Shaping a helical minibinder against a plant nucleoplasmin-like domain

The surface covered by the binder was a face of beta strands on a nucleoplasmin-like domain-containing protein from flowering plants (Mesangiospermae). It mixed aromatic and aliphatic side chains with polar ones, and two helices of the 78-residue binder lay against it.

Target sequence: MEFWGIEVKPGETVKCEPGDDKYLHLSQASLGESKKDKGNESVPVYLKFDDKQLVIGTLSADKCPQITYDLVFEKEFELSHSWKKGSVFFVGYKTEIPDEGYPF

Starting binder: SERAELERQRRALMAWVRANGNDPGMRAVVEEELRIFVRSVARRGSEAARRTLEEFGRELAEFSPDLYRVFERYLRAQ

Computed backbone of the complex, before any changes:
């Protein structure tokens, strides 16, 4: 089991790769700190997977500053968001898929 | 490199802890993320891993002595 975490800055799209023979578990997203008042704007969180883009939740500083997930990936995906005032942080972990003896 | 990757993990976790670590409703989640981090980093057994845990511990103690005591307990269990 390996910790995984990333920062996604305003305007950034980050490619997330589980790696060979691993699952990546996305556990949570949260708004980071802001230099200005965080405001009450809605912040969609975008996931791009298998050439499809989805909204996987909407953050807001006063109503929903974090979202808990139970999402598991075995292929790459991309994360982005619409917040201009700061970063969104994602945390989770990687586990190894049992690999029928390779390499040994 | 291992050092660069561990530094990214430390920064991401510490920033996430700063955002959530004073929320009582998040306490169990924060403690679980600390446990995963400690276990995964300590298991490496490298000098980079030891420095990463030491740096994270200092940052965490400054932010929340209470969460630091939880982190330290997980460290000792390794």
């Amino acid at each position: 089991m390996e910790f995984w975490g990333i920062e996604v800055k305003p305007g950034e799209t980050v490619k997330c790769e589980p790696g060979d023979d691993k699952y990546l578990h996305l556990s949570q997203a949260s708004l980071g700190e802001s230099k200005k008042d965080k405001g009450n704007e809605s912040v969609p969180v975008y996931l791009k997977f298998d050439d499809k883009q989805l909204v996987i939740g909407t953050l807001s500083a006063d109503k929903c500053p974090q979202i808990t997930y139970d999402l598991v990936f075995e292929k790459e995906f991309e994360l982005s968001h619409s917040w201009k005032k700061g970063s969104v942080f994602f945390v989770g972990y990687k586990t190894e898929i049992p690999d029928e003896g390779y390499p040994f | 490199s291992e050092r660069a990757e561990l530094e990214r993990q430390r920064r991401a976790l510490m920033a996430w802890v700063r955002a959530n670590g004073n929320d009582p409703g998040m306490r169990a989640v924060v403690e679980e993320e600390l446990r995963i981090f400690v276990r995964s980093v300590a298991r490496r057994g490298s000098e980079a891993a030891r420095r990463t845990l030491e740096e994270f511990g200092r940052e965490l103690a400054e932010f929340s002595p209470d969460l630091y005591r939880v982190f330290e307990r997980y460290l000792r269990a390794q």

Every structure and every verdict on binding here came from computation, and none from experiment.

The first mutant carried F37M. In the binder's second helix, Phe37 rested against target Phe3. Predicted affinity was lower than for the starting design, and no reliable binding pose emerged. A flexible methionine may have been a poor substitute for one aromatic ring meeting another.

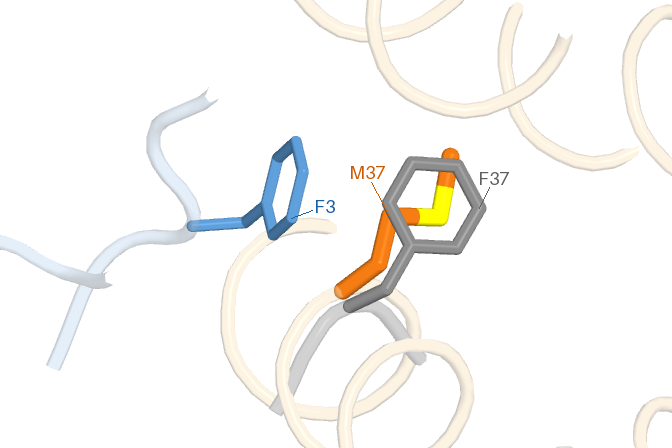
Close-up of F37M beside target Phe3, with the old side chain gray, the new one orange and the target blue. The close-ups each come from a single predicted structure, whose polar contacts are dashed; a bond that most other predictions lack is treated as absent in the text.

The next mutant combined N20L and I36W. Binder Asn20, in the first helix, hydrogen-bonded to target Ser30, while Ile36, in the second, lay against target Met1, Phe3 and Tyr93. The pair was predicted to be severely damaging, and the binder could not be placed with confidence. Leucine could not supply the hydrogen bond and tryptophan may have been too bulky, but their effects could not be separated.

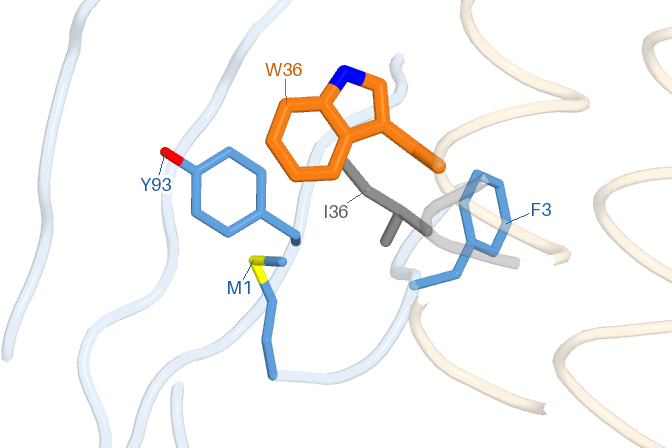
Close-up of I36W with target Met1, Phe3 and Tyr93.

E33M changed binder Glu33, a second-helix residue lying against target Val91. The modelled interaction got stronger, and this mutant became the current lead. Methionine kept the Val91 contact, probably suiting that greasy neighbour better than a carboxylate, which is costly to shield from water. A like-charge approach between binder Glu5 and target Glu2 also disappeared.

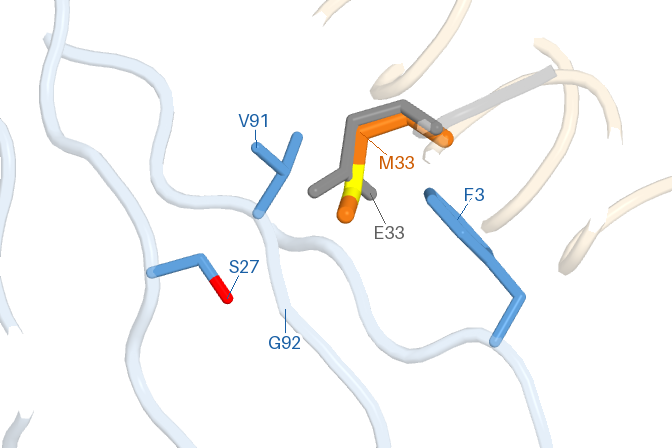
Close-up of E33M with target Phe3, Ser27, Val91 and Gly92.

On that background came L13M, in the first helix, where leucine touched target Phe3. It ranked far worse. Methionine still reached Phe3, and binder Ser40 now packed there too, but binder Met26 left target Gln66, Ile36 left Tyr93, and Asn20 switched from Ser30 to Gln28. These scattered changes suggested that, in this setting, the replacement disturbed how the helices sat.

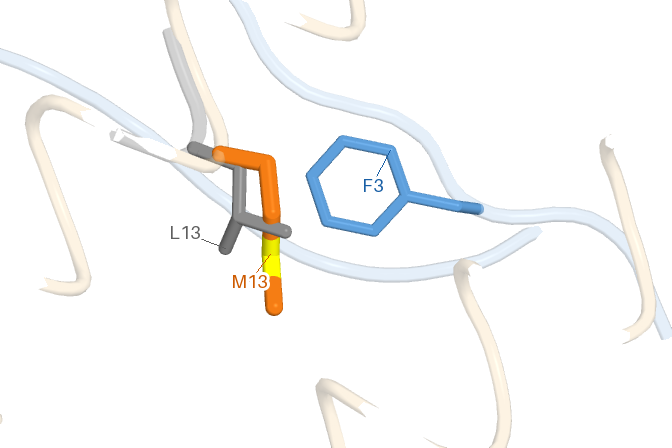
Close-up of L13M with target Phe3.

F37M was then tried on the current lead, again removing the ring that met target Phe3. Predicted affinity was much lower, with no dependable pose. The aromatic contact seemed to matter with either residue at binder position 33.

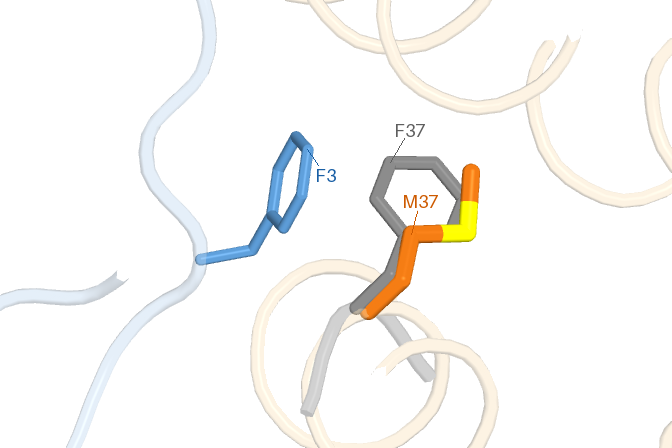
Close-up of F37M with target Phe3.

R18K and R43H came together. Binder Arg18, in the first helix, only grazed target Glu33, and Arg43, in the second, brushed target Met1 and Glu2. This mutant was expected to reduce affinity. Lysine remained marginal, and histidine made no lasting contact. Less positive charge near the target's glutamates might have contributed, though such faint contacts explained little.

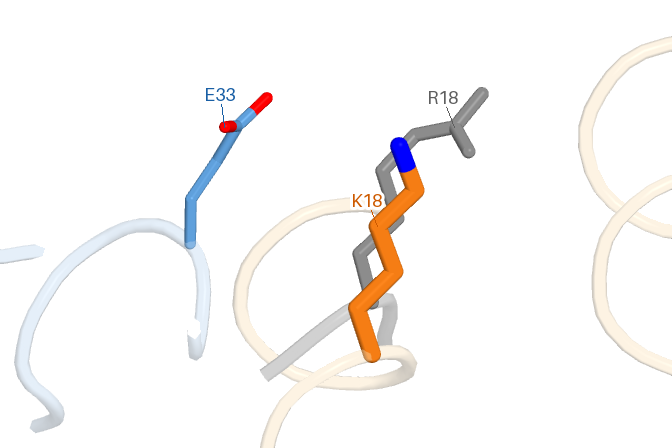
Close-up of R18K with target Glu33.

L13A shortened the binder leucine that lay on target Phe3. The modelled interaction got weaker. Alanine still touched Phe3, but the pose shifted: binder Arg11 formed a salt bridge with target Glu7, Glu32 met Pro103, and Met33 moved from Val91 to Phe104. The binder also lost its Ser30 and Gln66 contacts. Alanine was probably too small to maintain the original seating.

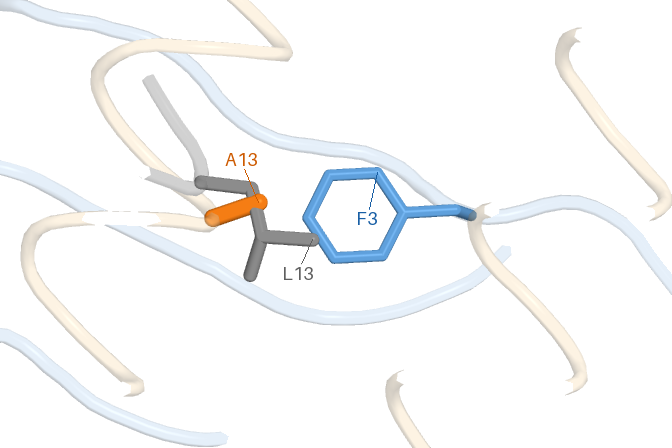
Close-up of L13A with target Phe3.

Another mutant paired W16F with E31L. Binder Trp16, in the first helix, hydrogen-bonded to target Gln28 and packed against it and Val91; Glu31, in the second, had no stable partner on the target. The pair was predicted to be tolerated, ranking about level, and the current lead stayed. Phenylalanine kept the packing without the hydrogen bond, and Leu31 stayed out of the interface. Binder Asn20 moved from Ser30 to Gln28, Arg11 paired with Glu7, and Met26 left Gln66, so gains and losses may have cancelled.

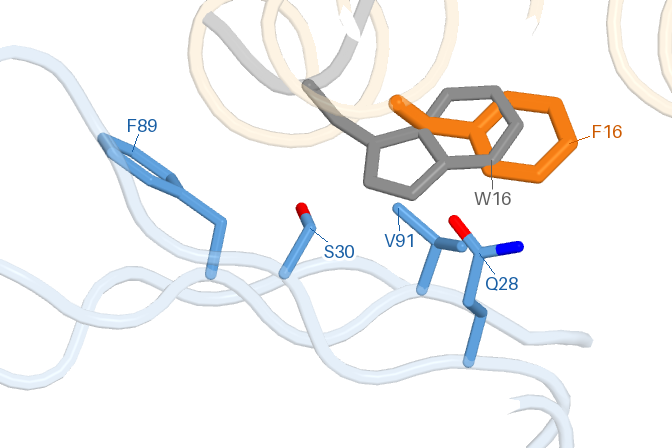
Close-up of W16F with target Gln28, Ser30, Phe89 and Val91.

R3E was combined with L13M. In the first helix, binder Arg3 made no consistent target contact, while Leu13 lay on Phe3. Predicted affinity was far lower. Binder Glu3 stayed clear of the target, and Met13 kept Phe3. Arg11 gained Glu7 and Asn20 again traded Ser30 for Gln28, while Met26 lost Gln66 and Met33 lost Val91. This resembled L13M alone, so the charge reversal was not needed to explain it.

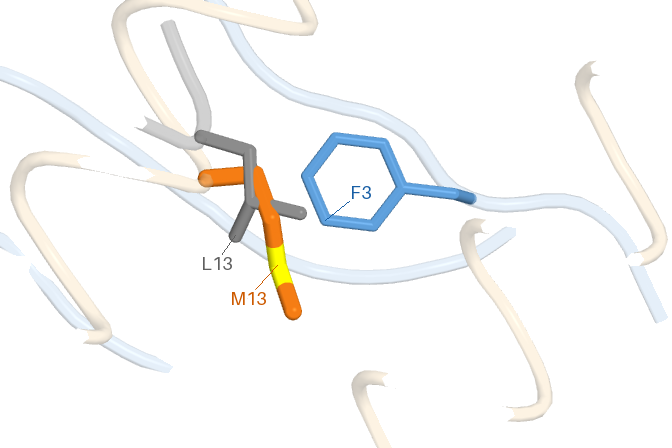
Close-up of L13M with target Phe3.

Q9W put a large ring in the first helix, where binder Gln9 touched target Phe3. It ranked worse. Tryptophan spread across target Glu2, Phe3 and Gly5, so wider contact did not bring higher predicted affinity. The contacts offered no clear reason.

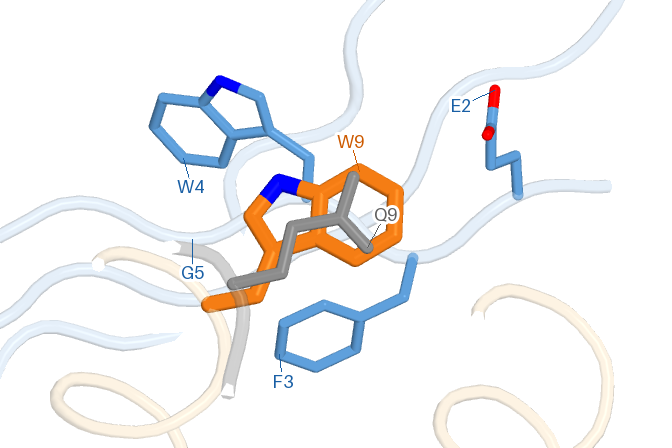
Close-up of Q9W with target Glu2, Phe3, Trp4 and Gly5.

S40H replaced a second-helix serine that packed against target Glu2 and hydrogen-bonded to the backbone of Phe3. The replacement was predicted to be highly damaging, leaving no trustworthy pose. A small hydroxyl can tuck close to a strand's backbone, where a histidine ring probably could not fit.

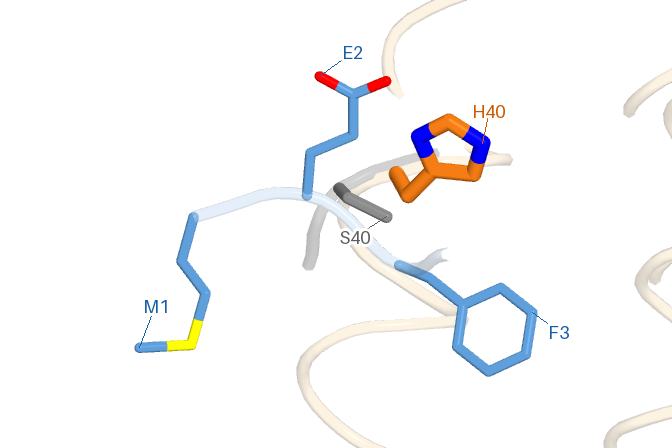
Close-up of S40H with target Met1, Glu2 and Phe3.

V29E changed a second-helix valine that had no regular contact with the target. Predicted affinity was higher, and the current lead now carried E33M and V29E. The longer glutamate hydrogen-bonded to target Gln28, apparently engaging a polar partner that valine could not.

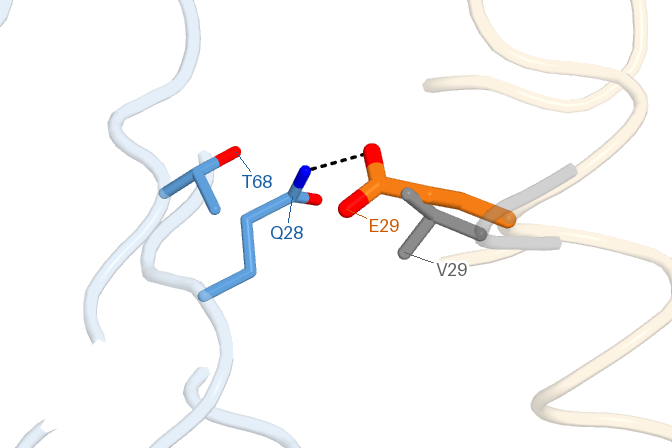
Close-up of V29E with target Gln28 and Thr68.

L13I exchanged the binder leucine on target Phe3 for its isomer. The modelled interaction got much weaker. Isoleucine still touched Phe3, and binder Ser40 added packing there, so the contacts did not account for the drop. Branching nearer the backbone may have fitted this spot poorly.

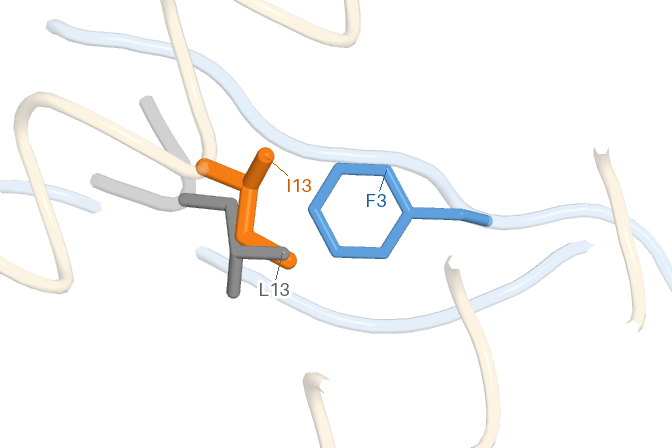
Close-up of L13I with target Phe3.

W16F was next made alone, removing the binder tryptophan that hydrogen-bonded to target Gln28 and lay against Gln28 and Val91. It was expected to enhance affinity, and it joined the current lead. Phenylalanine preserved the packing, binder Asn20 switched from Ser30 to Gln28, and Met33 lost Val91. The smaller ring may have left Gln28 more accessible to polar partners. The earlier, neutral mutant had included E31L and lacked V29E, and either difference could have mattered.

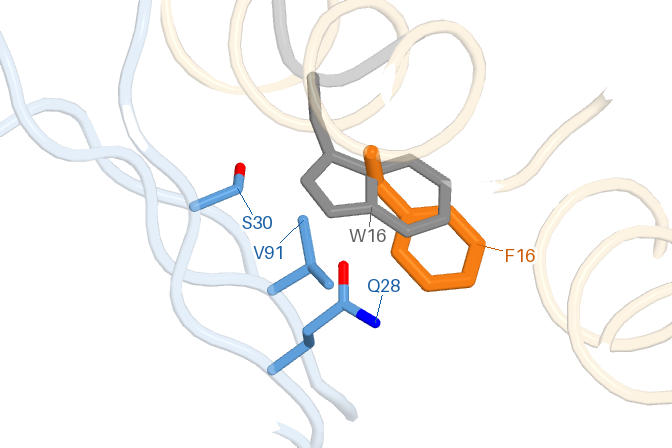
Close-up of W16F with target Gln28, Ser30 and Val91.

Q9E added a charge to the binder where glutamine touched target Phe3. Predicted affinity was essentially unchanged, and the replacement was not kept. Glutamate made the same contact, suggesting that the shared shape mattered more than the charge.

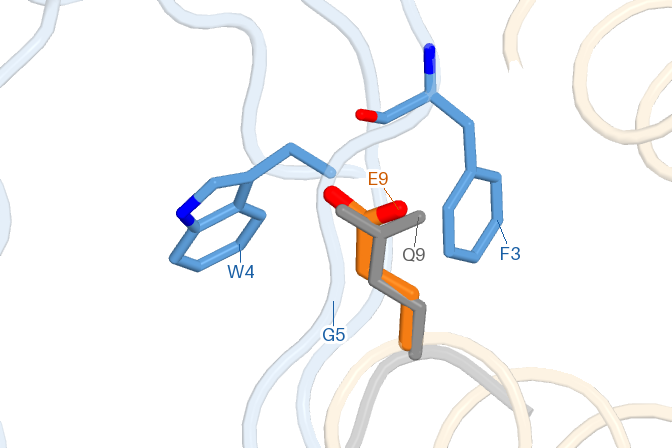
Close-up of Q9E with target Phe3, Trp4 and Gly5.

A12V and L13M altered neighbours in the first helix, where binder Ala12 lay on target Gly5 and Ile6, and Leu13 on Phe3. Together they were predicted to be advantageous, and both entered the current lead. Each kept its partners, while binder Arg8 gained a hydrogen bond to the Gly5 backbone, Met26 packed on Gln66, and Glu29 hydrogen-bonded to Thr68. Valine may have filled the space over glycine and helped seat the helix so that methionine fitted. However, A12V was never tested alone, and V29E and W16F had arrived since the earlier L13M mutants, so neither replacement could take the credit.

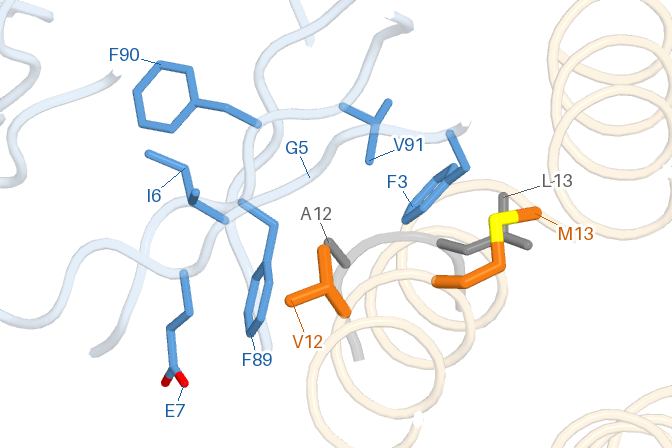
Close-up of A12V and L13M with target Phe3, Gly5, Ile6, Glu7, Phe89, Phe90 and Val91.

That mutant was the best overall. With A12V, L13M, W16F, V29E and E33M, it ranked far better than the start and had a confidently predicted interface.

Final binder: SERAELERQRRVMMAFVRANGNDPGMRAEVEEMLRIFVRSVARRGSEAARRTLEEFGRELAEFSPDLYRVFERYLRAQ

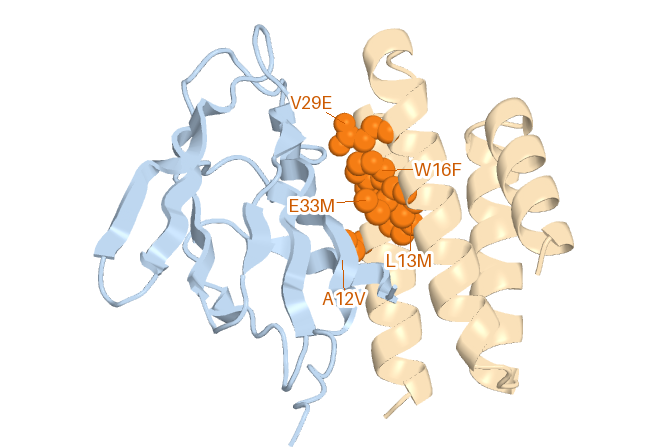
The final complex, with the target pale blue, the binder pale orange and the side chains that differ from the start as orange spheres.

What the predictions favored was a close-fitting, mostly hydrophobic cover for target Phe3, made by binder Gln9, Met13, Met33, Ile36, Phe37 and Ser40. They favored an aromatic ring at binder position 37, a small hydroxyl at 40 to bond with the target backbone, and a nonpolar chain at 33 near target Val91. Phenylalanine served at 16, and Val12 with Met13 served as a pair, although leucine was preferred at 13 in earlier settings. Around this core, polar binder residues Arg8, Asn20 and Glu29 met the Gly5 backbone, Gln28 and Thr68 of the target.

The predictions argued against bulk at binder positions 9 and 40, alanine or isoleucine at 13, methionine at 37, and the pairs N20L with I36W and R18K with R43H. Above all, they favored fit over sheer contact, with each side chain judged alongside its neighbours.